Biochemist: The target is a lipocalin from Rhipicephalus: MARFLCTYEPIWLYNTTASADRKCEVDEMKMINRLSVILMRSYYENGRKVSAYIQGTFDSSDRKRMFITIPSAAKAIVQSVTEDLMYLSKRLRCAVVRITVLPGLQAAGPEIIYDLRVRNFSLSRGPSKGCKNKFAKLATRSSRIYESKCQDILSTKIEQQLIIQGKEVPRNDHLR

The starting minibinder is: MVILDGDQPSVLTVKVDSDEKLKSFLSILRNHLRNYKDYLGPDWKITVESKKSKDEDGNRIVIVKIDTRKKDDN

Modelled complex:
């Protein structure tokens, strides 16, 4: 896991088996050491840019595993989120990641999500054959999340709501 | 991006558009650096300074200076 994340390149969610209510999801590594990573994850949800800082802690006994910590001021129930590297391309262009959420929403067991993630400079060629084949074996249904317009999220400000005359100001899709 | 790998001064600038995001970032940062200090051991010192600021476009930012050094106990 750490080898794939140790980059200055944004890392894009290319395909996922999760619901497609998030668009243009991208991870930007901010700080990394051999123990953990701090990243900023950004996406569009309902036309609004959302960003959050996430800590990933690397498993000392399994180099493919990372534990996800998202700080929550208001969560009443703690979810366990684990990422497992299922496939990594030779040139570190792309990876297939299994996300395990426990308890899942139904409390019937873990929720399993598969992601195909691609480093920014590898998008022109797309994911490698190895990444595509591995993802296709694991994913019975999937959604394409990345498209070329997604690049704009890297320069777009987080949408803010302003109140004018006692009403919320409509959000700007681009401000400045 | 900052790569923490031995003794070096580092500067990290991050966007924090709300007090909630600032608190969450600082909590993550504190945990990240504490774990790294424990890994480095007692001969090492990590000093952290953080400062609220704004970028050129008026976005709220935090500037974090991280200094990782062996203790000067010769």
């Amino acid at each position: 896991m750490a080898r794939f994340l140790c980059t200055y390149e944004p890392i894009w969610l290319y395909n996922t088996t999760a619901s497609a209510d998030r668009k243009c999801e991208v991870d930007e590594m901010k700080m990394i050491n051999r123990l953990s990573v701090i990243l900023m994850r950004s996406y569009y949800e309902n036309g609004r840019k959302v960003s959050a800082y996430i800590q990933g802690t690397f498993d000392s006994s399994d180099r493919k595993r990372m534990f996800i910590t998202i700080p929550s001021a208001a969560k009443a129930i703690v979810q366990s989120v684990t990422e497992d590297l299922m496939y990594l391309s030779k040139r570190l262009r792309c990876a297939v990641v299994r996300i395990t959420v426990l308890p899942g929403l139904q409390a019937a067991g873990p929720e399993i999500i598969y992601d195909l993630r691609v480093r920014n400079f590898s998008l022109s060629r797309g994911p490698s054959k190895g990444c595509k084949n591995k993802f296709a074996k694991l994913a019975t249904r999937s959604s394409r999340i990345y498209e070329s317009k997604c690049q704009d999220i890297l320069s777009t400000k987080i949408e803010q709501q302003l109140i004018i005359q006692g009403k919320e100001v409509p959000r700007n899709d681009h401000l400045r | 991006m900052v790569i923490l790998d031995g003794d070096q001064p580092s500067v990290l600038t991050v966007k924090v558009d709300s007090d909630e995001k600032l608190k969450s970032f600082l909590s993550i940062l504190r945990n990240h650096l504490r774990n790294y200090k424990d890994y480095l051991g007692p001969d090492w010192k990590i000093t952290v300074e953080s400062k609220k600021s704004k970028d050129e476009d008026g976005n709220r930012i935090v500037i974090v200076k991280i200094d990782t050094r062996k203790k000067d106990d010769n």

All structures and effects on binding described here are computed predictions, not laboratory measurements.

The first trial swaps binder Leu4 and Leu12 to Trp. Leu4 touches target Met31 and pairs backbones with Ile32, while Leu12 rests on target Lys30 and Met31. How does the variant compare with the start, our reference?

Structural biologist: Its predicted binding falls far short, with no reliable placement on the target. Two bulky rings may crowd these strand positions, though neither can be blamed alone.

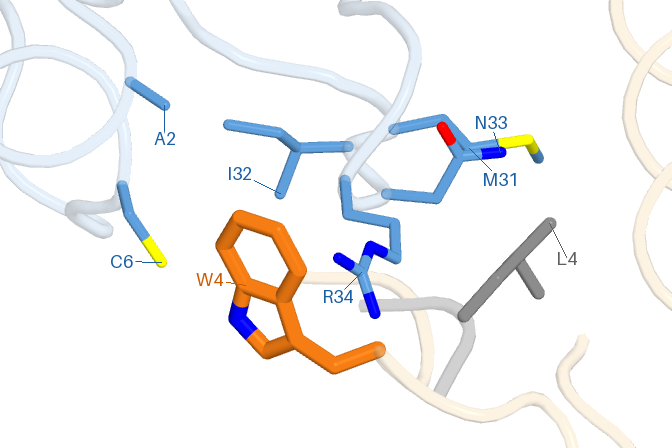
Binder Leu4 to Trp near target Met31 and Ile32, with the old side chain gray, the new orange and target residues blue. These views use one predicted model apiece and draw its polar contacts as dashes; some don't hold up in repeat predictions, and the text doesn't count them.

Biochemist: Does binder Leu4 to Thr with Ile28 to Leu help or hurt? Ile28, on the helix, contacts target Ile38, Tyr53, Ile54, Gln55 and Pro71.

Structural biologist: It hurts badly in the prediction, leaving the docking uncertain. Thr offers less nonpolar surface and Leu branches differently, so either could spoil the fit.

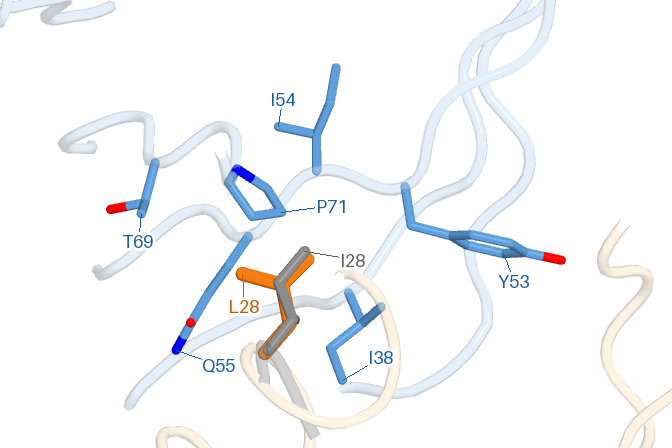
Binder Ile28 to Leu near target Ile38, Tyr53 and Gln55.

Biochemist: Say whether binder Leu12 to Asp alone, beside target Lys30 and Met31, hurts or helps.

Structural biologist: It hurts modelled binding severely, and no convincing complex forms. Burying a charge against target Met31 is probably costly, even with a lysine nearby.

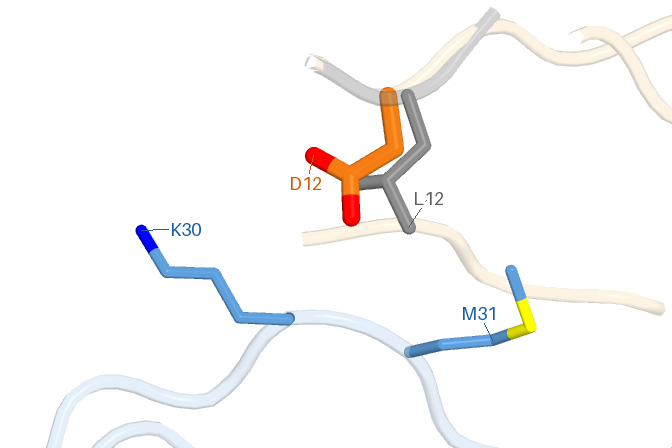
Binder Leu12 to Asp near target Lys30 and Met31.

Biochemist: On the binder helix, His32 touches target Met31, Ser36, Val37 and Ile38, and hydrogen-bonds to Asn33 and Ser36. How does His32 to Gln compare?

Structural biologist: It is predicted to outperform the reference, and replaces it. Gln keeps the bond to target Ser36, loses Asn33, bonds to the Val37 backbone and reaches Gln55. The binder shifts, bringing its Phe25 and Leu29 onto target Ile38, which may contribute.

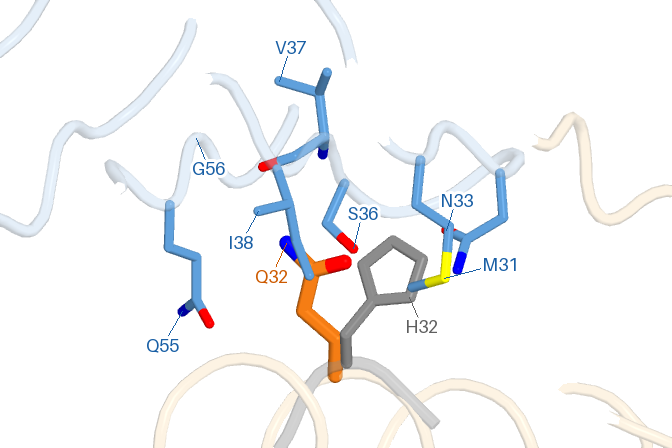
Binder His32 to Gln near target Ser36, Val37 and Ile38.

Biochemist: Binder Asp5 sits in a loop without lasting target contact. Does Asp5 to Lys help or hurt?

Structural biologist: It hurts greatly, by prediction, and the binder has no dependable position. The contacts don't explain why this charge reversal matters.

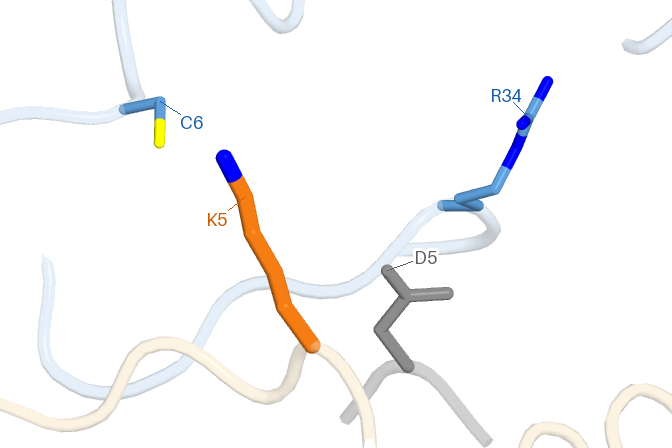
Binder Asp5 to Lys near target Cys6 and Arg34.

Biochemist: Say whether binder Ile3 to Glu with Leu33 to Met hurts or helps. Ile3, on the first strand, lies against target Cys6 and Ile32; the helix's Leu33 meets target Met31.

Structural biologist: Expected binding suffers heavily, with no trustworthy arrangement. A carboxylate on that nonpolar patch is a plausible cause, but the swaps aren't separated.

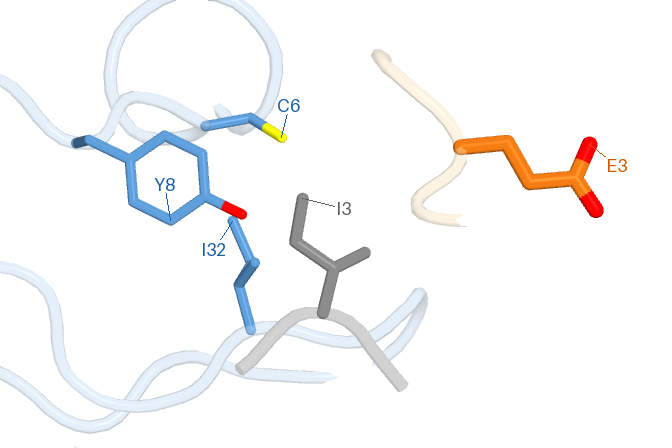
Binder Ile3 to Glu near target Cys6 and Ile32.

Biochemist: Binder Gln32 hydrogen-bonds to target Ser36 and Val37. How does Gln32 to Phe compare with the reference?

Structural biologist: It comes out ahead in predicted binding and is carried forward. The ring lies across target Met31, Ile32, Asn33, Ser36, Val37 and Ile38, and a shift brings binder Leu12 and Ile66 back onto target Met31. Broad packing apparently outweighs the lost hydrogen bonds.

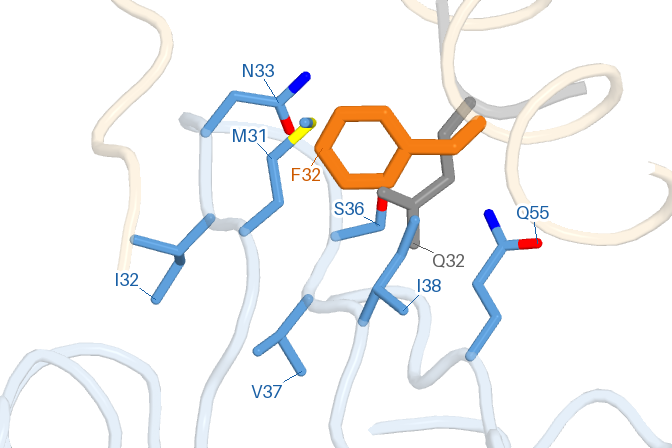
Binder Gln32 to Phe near target Met31, Asn33 and Ile38.

Biochemist: Does binder Ile28 to Val help or hurt? Ile28 still spans target Ile38, Tyr53, Ile54, Gln55 and Pro71.

Structural biologist: Neither, as modelled, so the reference keeps Ile. The shorter Val loses target Tyr53 and Ile54 but holds the others, which seems sufficient.

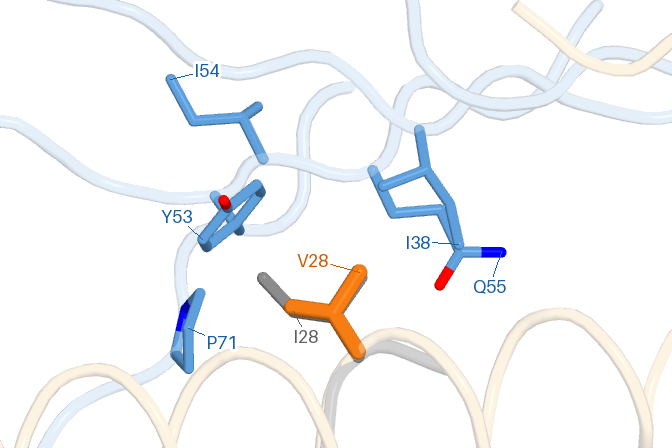
Binder Ile28 to Val near target Ile38, Gln55 and Pro71.

Biochemist: Say whether binder Leu12 to Phe, at the contact with target Lys30 and Met31, hurts or helps.

Structural biologist: It hurts predicted binding sharply. Phe retains target Met31, but the binder moves, and both its residue 12 and Val14 leave target Lys30. Being hydrophobic seems insufficient here without leucine's shape.

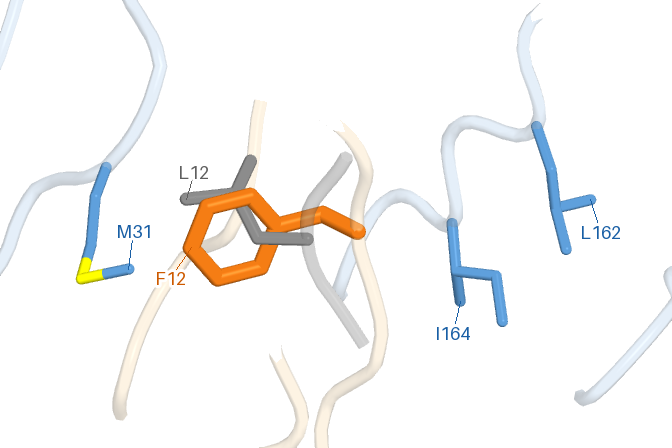
Binder Leu12 to Phe near target Met31, Leu162 and Ile164.

Biochemist: Binder Lys21, on the helix, leans on target Tyr53 and hydrogen-bonds to the Ser51 backbone. How does Lys21 to Glu compare?

Structural biologist: Its computed affinity closely matches the reference, which stays. Glu keeps target Tyr53 but loses the hydrogen bond, suggesting that neither this bond nor the positive charge is essential.

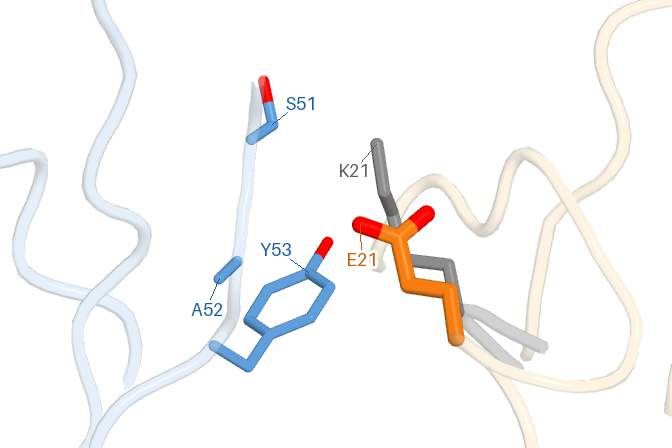
Binder Lys21 to Glu near target Ser51 and Tyr53.

Biochemist: Farther along the helix, binder Tyr39 rests on target loop residues Arg34 and Leu35. Does Tyr39 to Met help or hurt?

Structural biologist: Neither, in the prediction, and Tyr stays. Met touches only target Leu35, where its long nonpolar side chain may substitute adequately for the ring.

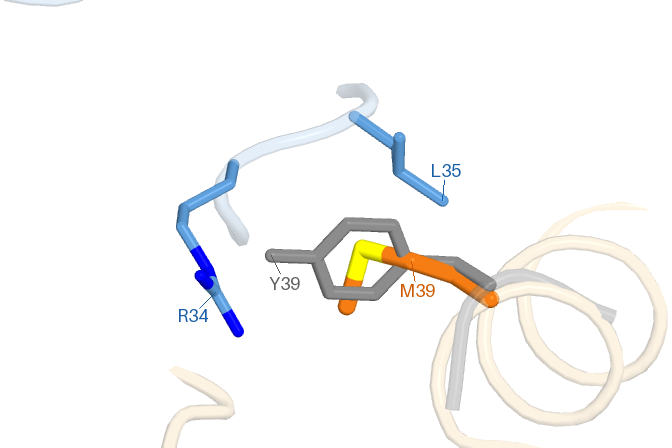
Binder Tyr39 to Met near target Arg34 and Leu35.

Biochemist: Say whether Asn31 to Ser with Asn35 to Gln, both on the binder helix, hurts or helps. Asn31 hydrogen-bonds to target Gln55, while Asn35 just grazes target Leu35 and Gln55.

Structural biologist: The pair hurts modelled binding greatly and gives no credible docking. Ser may be too short to reach target Gln55, though this trial cannot isolate that.

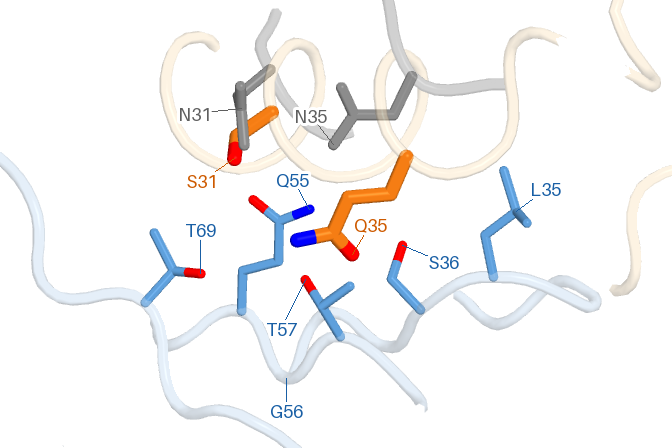
Binder Asn31 to Ser and Asn35 to Gln near target Leu35 and Gln55.

Biochemist: How does binder Leu12 to Glu compare, again replacing the leucine against target Lys30 and Met31?

Structural biologist: It is predicted to fall far below the reference. Glu touches target Met31 without forming a salt bridge to Lys30, and binder Val14 loses that lysine as the complex shifts. The site seems to favor fitted nonpolar packing over charge pairing.

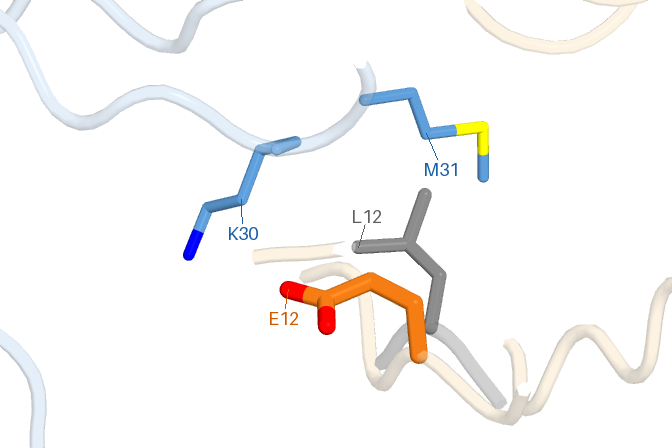
Binder Leu12 to Glu near target Lys30 and Met31.

Biochemist: Does binder Tyr39 to Val, replacing the ring on target Arg34 and Leu35, help or hurt?

Structural biologist: It hurts expected binding a great deal. Val keeps target Leu35, as Met does, but the binder shifts and its Val14 leaves target Lys30. Val's short reach or poor suitability for helices could explain the difference.

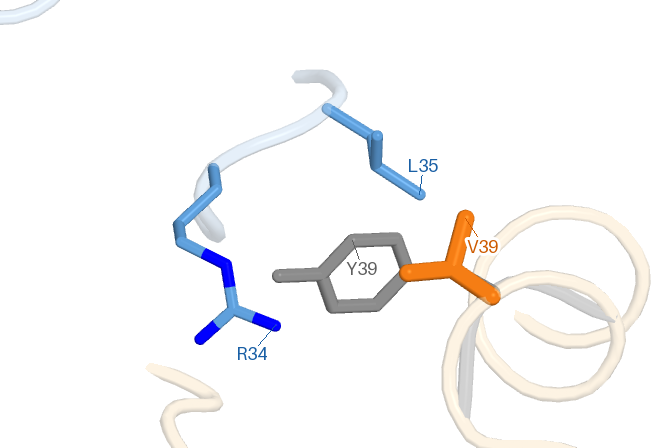
Binder Tyr39 to Val near target Arg34 and Leu35.

Biochemist: Say whether binder Lys21 to Gln with Asn35 to Gln hurts or helps. Lys21 engages target Ser51 and Tyr53; Asn35 only brushes target Leu35 and Gln55.

Structural biologist: It helps predicted binding, and both swaps enter the reference. The binder resettles, its Gln21 preserving the lysine's contacts and its longer Gln35 hydrogen-bonding to target Gln55. That bond may contribute, although neither swap is tested alone. Since Gln35 is tolerated here, suspicion for the earlier paired loss leans toward binder Ser31.

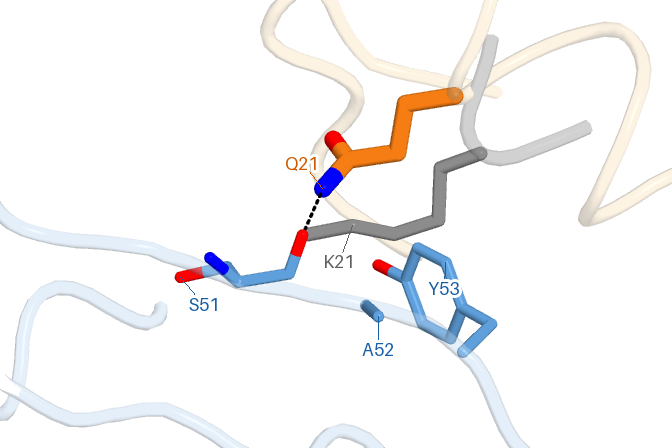
Binder Lys21 to Gln near target Ser51 and Tyr53.

Biochemist: How does binder Thr13 to Ala with Gln21 to Met compare? Thr13, on the second strand, has no consistent target contact; Gln21 bonds to target Ser51 and touches Tyr53.

Structural biologist: Its computed binding falls far short. Met touches both target residues without the hydrogen bond, Ala makes no stable contact, and binder Leu12 and Val14 slide off target Lys30. Glu21 loses the same bond harmlessly, so that alone is an unlikely explanation; Ala might also weaken the strand.

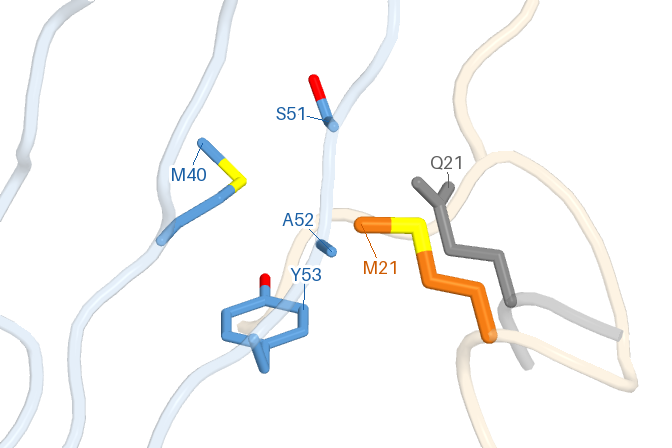
Binder Gln21 to Met near target Ser51 and Tyr53.

Biochemist: Does binder Val14 to Ile with Phe32 to Ala help or hurt? Val14, on the second strand, touches target Lys30 and Tyr53; Phe32 covers the patch around target Met31 and Ile38.

Structural biologist: It hurts in the prediction, so the reference stands. Ile keeps only target Tyr53, Ala keeps only target Ile38, and binder Leu12 and Ile66 shift off target Met31. Removing the ring plausibly leaves a gap, though Ile could share responsibility.

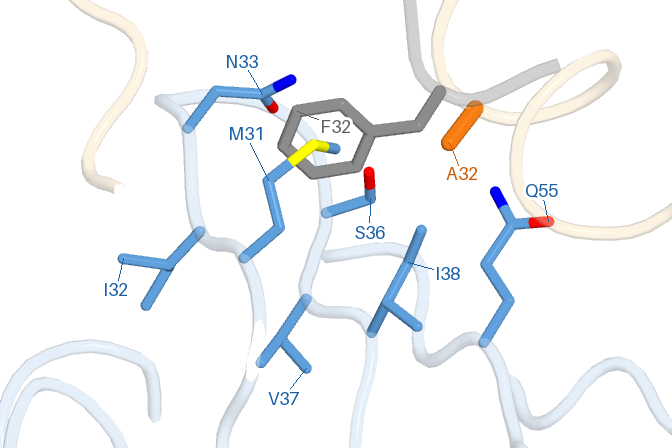
Binder Phe32 to Ala near target Met31, Ser36 and Ile38.

Biochemist: Which design is best overall?

Structural biologist: The one with binder Gln21, Phe32 and Gln35, predicted to bind far better than the start through a confidently modelled interface. Its sequence is: MVILDGDQPSVLTVKVDSDEQLKSFLSILRNFLRQYKDYLGPDWKITVESKKSKDEDGNRIVIVKIDTRKKDDN

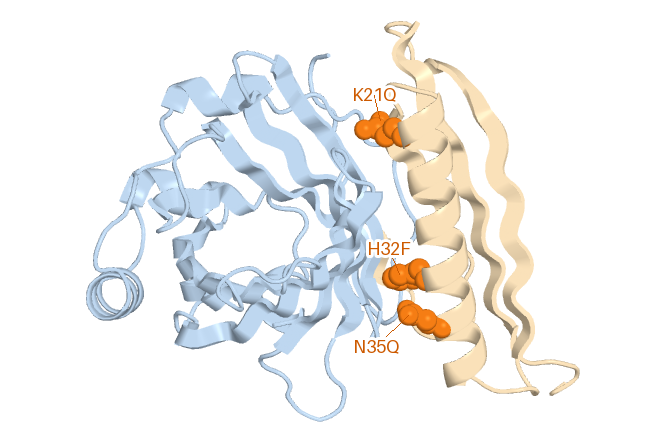
The final complex, with the target pale blue, the binder pale orange and side chains changed from the start as orange spheres.

Biochemist: What does this target want from a binder?

Structural biologist: The predictions favor a paired strand beside a closely packed helix. Binder Val2 and Leu4 make backbone hydrogen bonds along target Lys30 and Ile32, with nonpolar binder Ile3 against target Cys6 and Ile32. Binder position 12 favors Leu on target Lys30 and Met31, and position 32 does best with the broad Phe ring. Position 28 accepts Ile or Val against target Ile38, and position 39 accepts Tyr or Met against target Leu35.

Around that packing, the favored design has binder Asn31 and Gln35 offering amides to target Gln55, while binder position 21 tolerates Lys, Glu or Gln beside target Tyr53. The predictions argue against acidic or aromatic residues at binder position 12, Val at 39 and Lys at 5. Charging Ile3, replacing Leu4 or shortening Asn31 or Phe32 in the binder also looks risky, though that evidence comes only from paired swaps.